Reading a minibinder interface on a YbjN domain

The surface our binder covers is a patchwork of helix, strand and loop, where exposed backbone lies among charged and polar side chains. It belongs to a YbjN domain-containing protein from Desulfovibrionaceae, and the binder is a miniprotein of 86 residues. Nothing here is measured: every structure and outcome is a computed prediction.

Here is the target sequence: MTIEQIFQLLQAEGYLPRLDDDGDIVFKAQGRHVFASAQEDDPDFMRFFLDLYIDAGETSKAALLQAANHAQRKLKCVKSMLLRSDEDGFLIRLSVELFTDMATLSRCATRCIDILCTATHSVQKSITNDEQD

Here is the starting binder: MKIKDFIKLMKKEHKEAKKILDKLEKLYEKIEKKGDKASDEELKEFLKTLRELENKIDLSPYDYLIEFDPNKLYIKIGDSELVIER

Structure prediction before any mutation:
């Protein structure tokens, strides 16, 4: 499947996608900016993802990773990656990655997006509720 | 609070989105009346209309969440929620 096919699918589902400078799709879902990407050399693969920046004062690294692990255990197909950790804060990527085709993606794309947003909500709620203890 | 109360509030506050909110309200009323007998097409149209609303007004101030399970759909926007079990 191609970026153009995914873009059209998102439009058909009521999203308002655009292409960013890297050629990835960006769209708004459930109050968040979500990205979608595909690979020309692996046409069966695509992912939905977003990045969270969290200030060091909001959580510890251990609490953040524990919240991310909880989201992955709770929800299907969720992957989390701590991309950056320094004295100022944390950059964590949440993703839903699939090997799929357009027929399957047409049936499940909105559920994948909902799962990603639920995972994001779960991480943010856990940090706010003092899961740092 | 019910999703219809949220829709009424948004209609009062966002007259620029009246057409989408009127459509959303009608779809919600059908779904609420049918409950677990609402068709997949009706639910998908409601969710699509909700996404289109987000293109017109900023919903980020609300704790907006959709949880999907093969047998259960849960929608939360602020203090409002809708649960449909199949």
């Amino acid at each position: 499947m191609t970026i153009e096919q995914i873009f059209q699918l998102l439009q058909a589902e009521g999203y308002l996608p655009r292409l960013d400078d890297d050629g990835d799709i960006v769209f708004k879902a459930q109050g968040r900016h979500v990205f979608a990407s595909a690979q020309e050399d692996d046409p069966d693969f695509m992912r939905f993802f977003l990045d969270l920046y969290i200030d060091a004062g909001e959580t510890s690294k251990a609490a953040l990773l524990q919240a991310a692990n909880h989201a992955q255990r709770k929800l299907k197909c969720v992957k989390s990656m701590l991309l950056r950790s320094d004295e100022d804060g944390f950059l964590i990527r949440l993703s839903v990655e699939l090997f799929t085709d357009m027929a399957t993606l047409s049936r499940c794309a909105t559920r994948c997006i909902d799962i990603l947003c639920t995972a994001t909500h779960s991480v943010q709620k856990s940090i706010t509720n003092d899961e740092q203890d | 609070m019910k999703i219809k109360d949220f829709i009424k509030l948004m209609k009062k506050e966002h007259k620029e989105a009246k057409k989408i909110l009127d459509k959303l309200e009608k779809l919600y009323e059908k779904i609420e009346k049918k409950g677990d007998k609402a068709s997949d097409e009706e639910l998908k149209e409601f969710l699509k209309t909700l996404r289109e609303l987000e293109n017109k007004i900023d919903l980020s101030p609300y704790d907006y969440l959709i949880e999907f399970d093969p047998n259960k759909l849960y929608i939360k926007i602020g203090d409002s929620e809708l649960v449909i079990e199949r």

In the starting model, the binder's third helix lies across target residues Ala12 to Leu16 and reaches the stretch from Lys28 to Gly31. The binder's first strand runs past target Gln30 and meets a target helix bearing Asp114, Thr118 and His121. All mutations are in the binder, and each mutant is made from, and compared with, the best design so far, which I call the incumbent.

We begin with Tyr64Glu, and when it is applied, binding is predicted to weaken sharply. Tyr64 sits in the binder's first strand, with its ring against target Gln30. Glutamate replaces that broad surface with a flexible, charged side chain, and the model can no longer place the binder reliably. Losing the ring, or bringing a charge into its place, is a plausible cause.

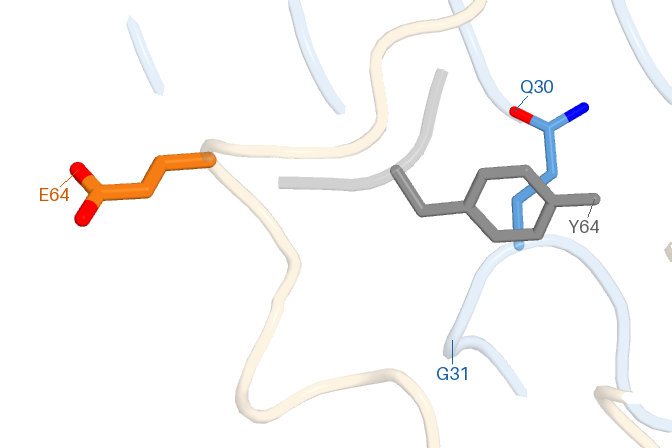
Tyr64Glu laid onto the earlier design's pose near target Gln30 and Gly31, with the old side chain gray, the new one orange and target residues blue. Dashes in these pictures mark polar contacts in a single prediction; the text goes by what most predictions agree on, which may be fewer bonds.

Given Arg51Glu + Asp58Pro, predicted binding drops steeply. Arg51, in the third helix, forms a salt bridge with target Glu13, hydrogen bonds to that residue's backbone and to Tyr15, and touches Gly14 and Thr110. Asp58, in the following loop, pairs with target Lys28. The mutant has no dependable docked arrangement. Glutamate could repel Glu13, while proline removes a charge and constrains the loop, so either could be responsible.

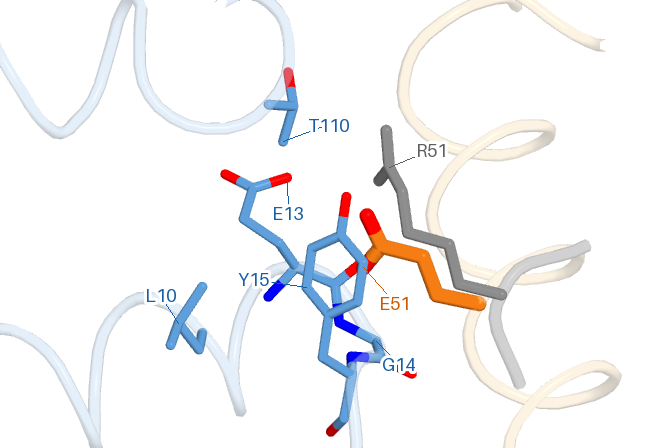
Arg51Glu laid onto the earlier design's pose, with target Leu10, Glu13, Gly14, Tyr15 and Thr110.

For Glu54Gln + Asn55Gly, expected affinity falls relative to the incumbent. Both positions are in the third helix. Glu54 hydrogen bonds to the backbone of target Gln30 and Gly31, while Asn55 bonds to the backbone of Gly14 and leans on Leu16. Glutamine removes a charge, and glycine removes a side chain and may loosen the helix. The mutant's placement is uncertain, and we cannot separate these effects.

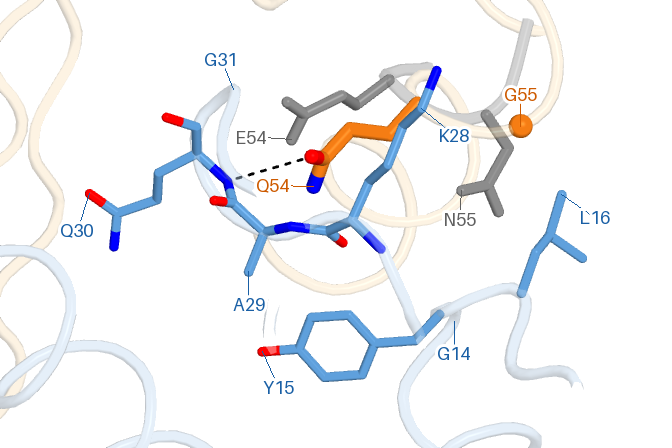
Glu54Gln + Asn55Gly, with target Gly14 to Leu16 and Lys28 to Gly31.

Next comes Arg51Lys, which hurts modelled binding badly. Lysine keeps the positive charge facing target Glu13, yet the binder finds no convincing position. Arginine ends in a flat guanidinium group that donates hydrogen bonds in several directions, and lysine's compact amine cannot copy it. I infer that this site needs that geometry as well as the charge.

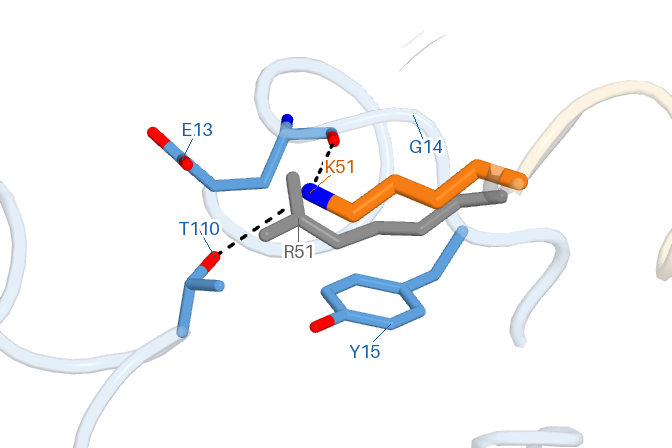
Arg51Lys, with target Glu13, Gly14, Tyr15 and Thr110.

When Lys48His + Arg51Asn is applied, contact with the target should weaken greatly. In the incumbent, Lys48 reaches from the third helix to the backbone of target Ala12 and lies along Glu13 and Gly14. Both replacements are shorter and largely uncharged, and the docking becomes unreliable. Losing Arg51 may be enough to explain this, so we learn little about histidine at position 48.

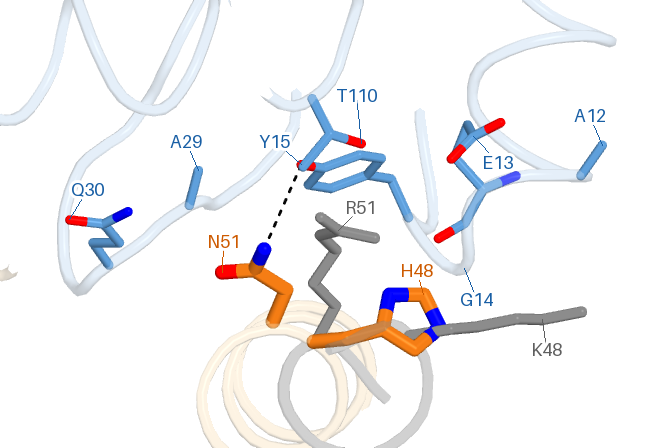
Lys48His + Arg51Asn, with target Ala12 to Tyr15, Ala29, Gln30 and Thr110.

Given Tyr64Phe, predicted binding rises markedly. Only a hydroxyl is removed, and the ring still rests against target Gln30. Elsewhere, binder Asp63 settles against target His121, and binder Glu67 eases away from Thr118. These small shifts do not explain so large a gain. Together with the glutamate result, it suggests that this spot prefers a nonpolar ring, perhaps because a polar group must shed water for little return. This mutant becomes the incumbent.

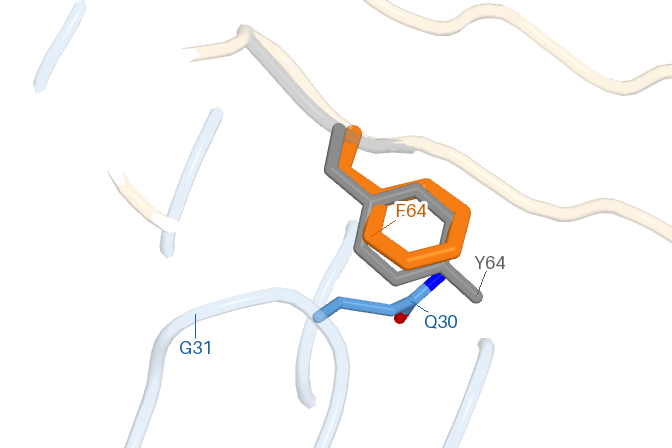
Tyr64Phe, with target Gln30 and Gly31.

For Ser60Glu + Ile66Glu, computed affinity falls far below the incumbent's. Ser60 is a loop residue touching target Gly31, and Ile66, in the first strand, fits against target Gln30 and Asp114. The mutant cannot be placed with any assurance. Glutamate at 66 would bring like charges together at Asp114, and at 60 it could crowd a close approach, but neither is tested alone.

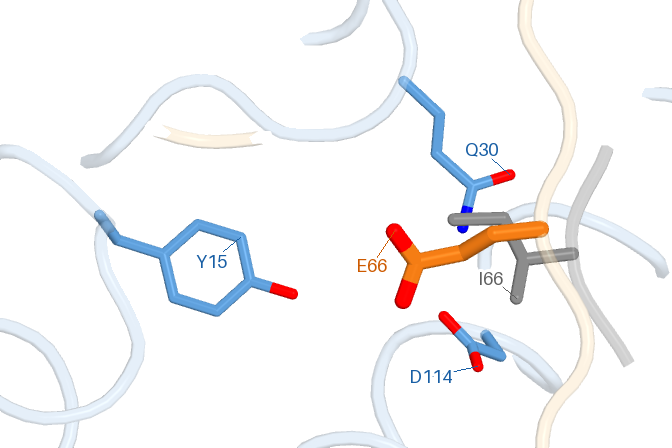
Ile66Glu, with target Tyr15, Gln30 and Asp114.

The pair Lys48Arg + Glu54Ile does heavy damage to predicted binding. Lys48 had bonded to the backbone of target Ala12, and Glu54 to that of Gln30 and Gly31; now no trustworthy complex emerges. Arginine can still donate hydrogen bonds, whereas an isoleucine side chain makes none. That makes position 54 the likelier culprit, though the pairing leaves it unproven.

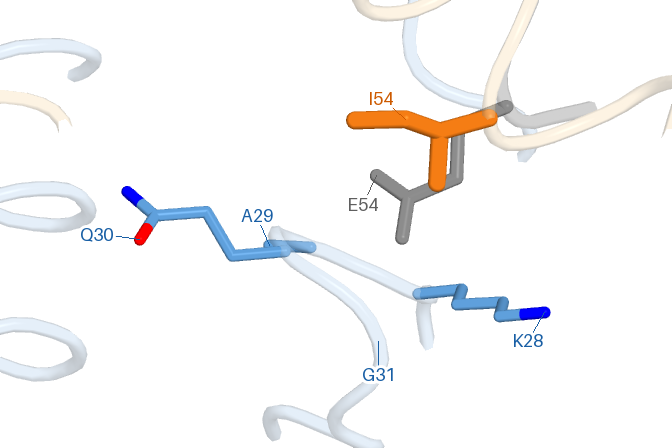
Glu54Ile, with target Lys28, Ala29, Gln30 and Gly31.

When Asp58Tyr + Ile66Ala is applied, binding should weaken considerably. Tyrosine only grazes target Lys28, where aspartate made a salt bridge. Alanine makes a backbone hydrogen bond with Gln30 but gives up isoleucine's packing against Gln30 and Asp114. Binder Pro61 and Pro70 pick up contacts, while Ser60 and Asp63 lose theirs. The new contacts apparently do not repay what the two mutations remove.

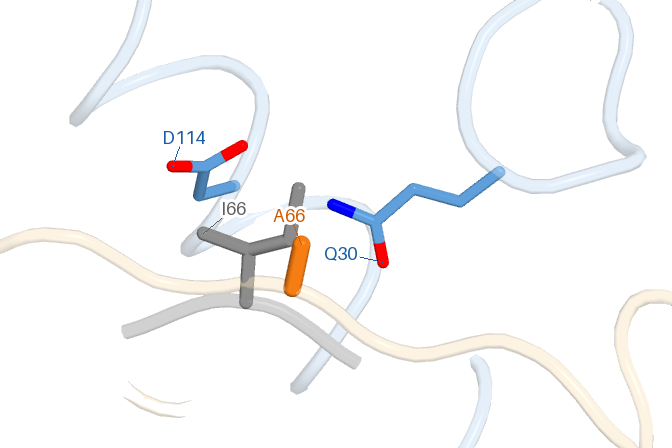
Ile66Ala, with target Gln30 and Asp114.

Given Asp36Ser, predicted binding stays about level. This position lies in a binder loop, and neither aspartate nor serine makes lasting contact with the target. Exchanging small polar residues away from the interface would be expected to matter little. The incumbent stays, and keeps Asp36.

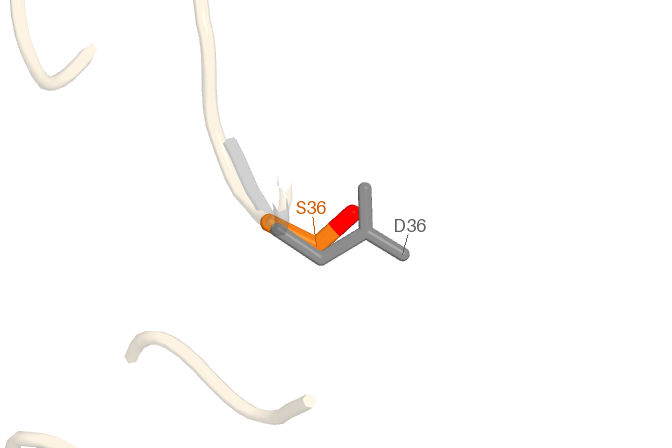
Asp36Ser, with no target residue close enough to be drawn.

For Asp63Tyr + Glu67Thr, expected affinity falls a long way. Asp63, in the loop before the first strand, touches target His121 and forms a salt bridge with Lys125; tyrosine holds on to neither. In the strand, threonine hydrogen bonds to target Thr118, which Glu67 only brushed. Binder Pro70 gains contact with Arg111, but Leu65 leaves His121. The losses around His121 may outweigh the gains, though we cannot assign them to one mutation.

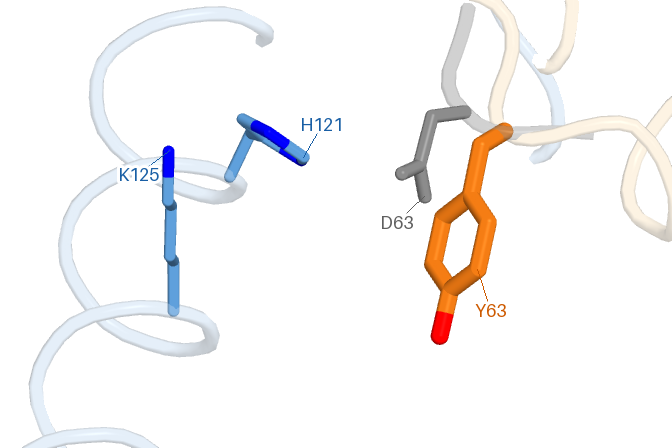
Asp63Tyr, with target His121 and Lys125.

Now take Asn55Glu, which severely hurts modelled binding. Asparagine's short amide hydrogen bonds to the backbone of target Gly14 while nestling beside Leu16. Glutamate is longer and charged, and its side chain cannot donate a hydrogen bond. With this change alone the model loses a reliable placement, suggesting that the site needs a compact, neutral donor.

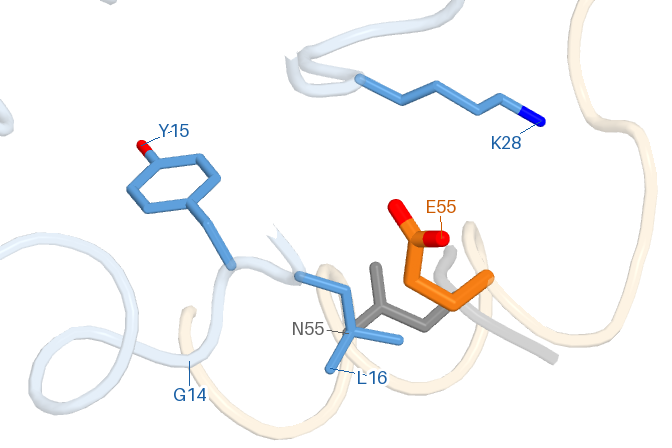
Asn55Glu, with target Gly14, Tyr15, Leu16 and Lys28.

When Met10Lys + Ile75Val is applied, binding is predicted to strengthen. Position 10 is in the binder's first helix and 75 in its second strand, and neither steadily touches the target before or after. Binder Phe64 gains a backbone hydrogen bond with target Gln30, while the Asp58 salt bridge to Lys28 and the Ser60 contact with Gly31 disappear. The effect is presumably indirect, perhaps through how the fold presents its strand, and neither mutation can claim it alone. Both join Phe64 in the new incumbent.

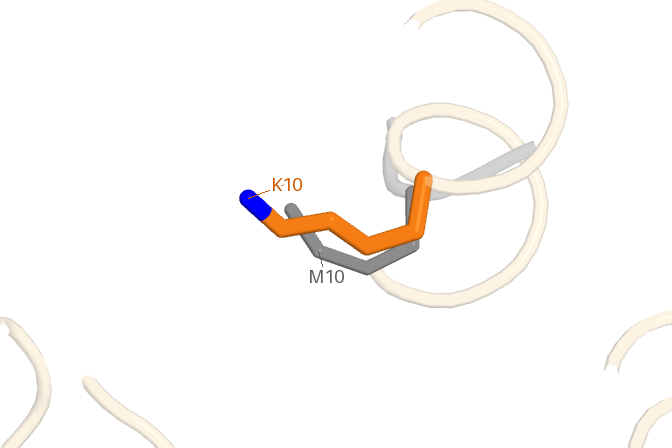
Met10Lys, with no target residue close enough to be drawn.

Given Asn55Phe + Asp63Ala, predicted binding drops heavily. Phenylalanine puts a bulky ring, unable to make asparagine's hydrogen bond, beside target Gly14 and Leu16, and the binder's position becomes doubtful. Asp63 only skims target His121 in this incumbent, so I suspect position 55. That fits the glutamate result there, although alanine may contribute.

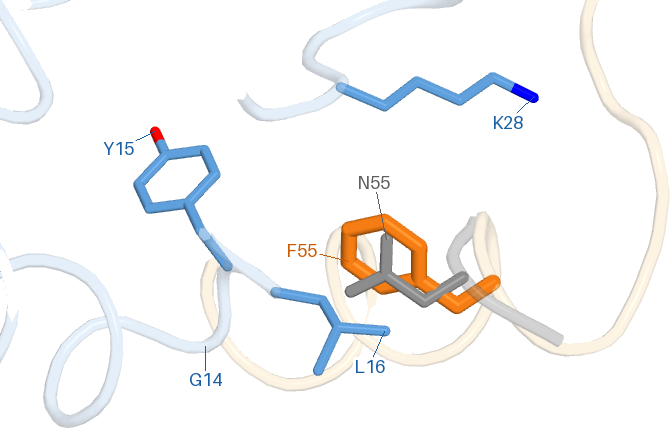
Asn55Phe, with target Gly14, Tyr15, Leu16 and Lys28.

For Glu54Ser, computed affinity falls sharply. The mutant makes a backbone hydrogen bond with target Lys28, but serine seems too short to reach Gln30 and Gly31 as glutamate did. Binder Phe64 also loses its backbone bond to Gln30. The Asp58 salt bridge returns, and binder Lys48 and Pro61 add contacts, without rescuing the design. Holding the target's Gln30 loop appears to matter more.

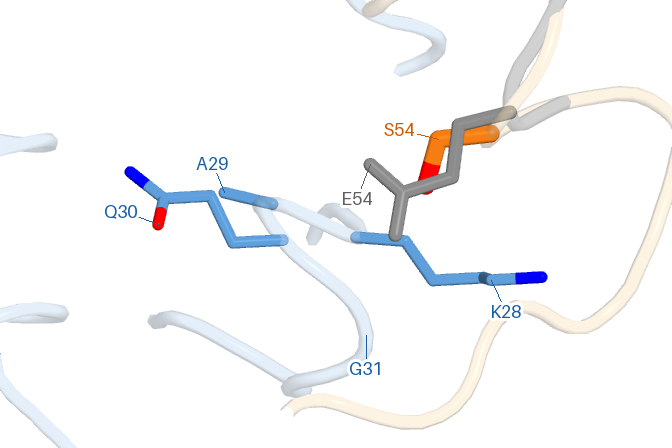
Glu54Ser, with target Lys28, Ala29, Gln30 and Gly31.

The combination Glu52Gln + Ile66Asn substantially hurts predicted binding. In the third helix, glutamine touches target Gly14 just as Glu52 did. In the strand, asparagine hydrogen bonds to Gln30 but loses isoleucine's packing there and against Asp114, and Phe64's backbone bond goes too. Binder Lys48 and Glu54 make new contacts, evidently without compensating. The larger visible change is at 66, which hints that nonpolar bulk serves better there than a polar link.

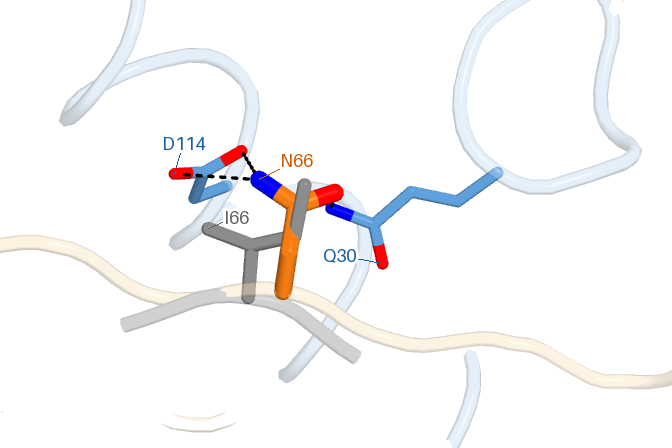
Ile66Asn, with target Gln30 and Asp114.

When Glu54Gln is applied by itself, contact with the target should weaken. Glutamine keeps the hydrogen bond to the backbone of target Gln30 and touches Ala29, but lets go of Gly31 and Lys28. Binder Arg51 loses its bond to Tyr15, and the strand's backbone bond to Gln30 moves from Phe64 to Ile66. The setback is milder than with serine, suggesting that length preserves part of the fit, while the carboxylate, which accepts hydrogen bonds on both oxygens, completes it.

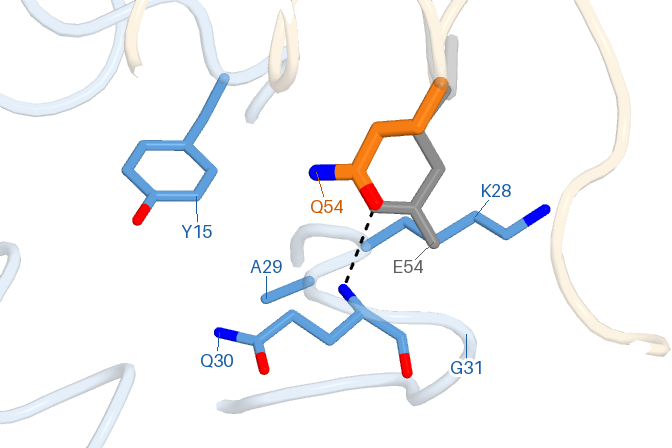
Glu54Gln, with target Tyr15, Lys28, Ala29, Gln30 and Gly31.

The best design overall therefore carries Met10Lys + Tyr64Phe + Ile75Val. It is predicted to bind far better than the start, and its interface is modelled with confidence.

Here is its sequence: MKIKDFIKLKKKEHKEAKKILDKLEKLYEKIEKKGDKASDEELKEFLKTLRELENKIDLSPYDFLIEFDPNKLYVKIGDSELVIER

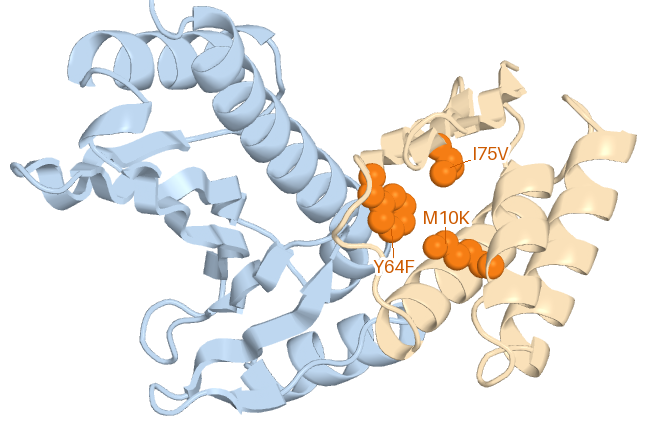
The whole final complex, with the target pale blue, the binder pale orange and the side chains that differ from the start as orange spheres.

So what does this target want? On the binder's third helix, the predictions favor side chains that fit its exposed backbone precisely: arginine at 51 for target Glu13 and Tyr15, glutamate at 54 for Gln30 and Gly31, and asparagine at 55 for Gly14. Lys48 and Glu52 add contacts nearby, though neither is tested alone.

On the first strand, they favor nonpolar side chains: phenylalanine at 64 against target Gln30 and, on the evidence of paired mutations, isoleucine at 66 against Gln30 and Asp114. Leu65 rests on target His121. The Asp58 salt bridge seems dispensable, and changes away from the interface can help.

The predictions argue against polar groups at 64, small or polar residues at 66, and added bulk or charge at 55. Above all, they caution against assuming that a similar residue will do, since both lysine for Arg51 and glutamine for Glu54 lower the expected binding.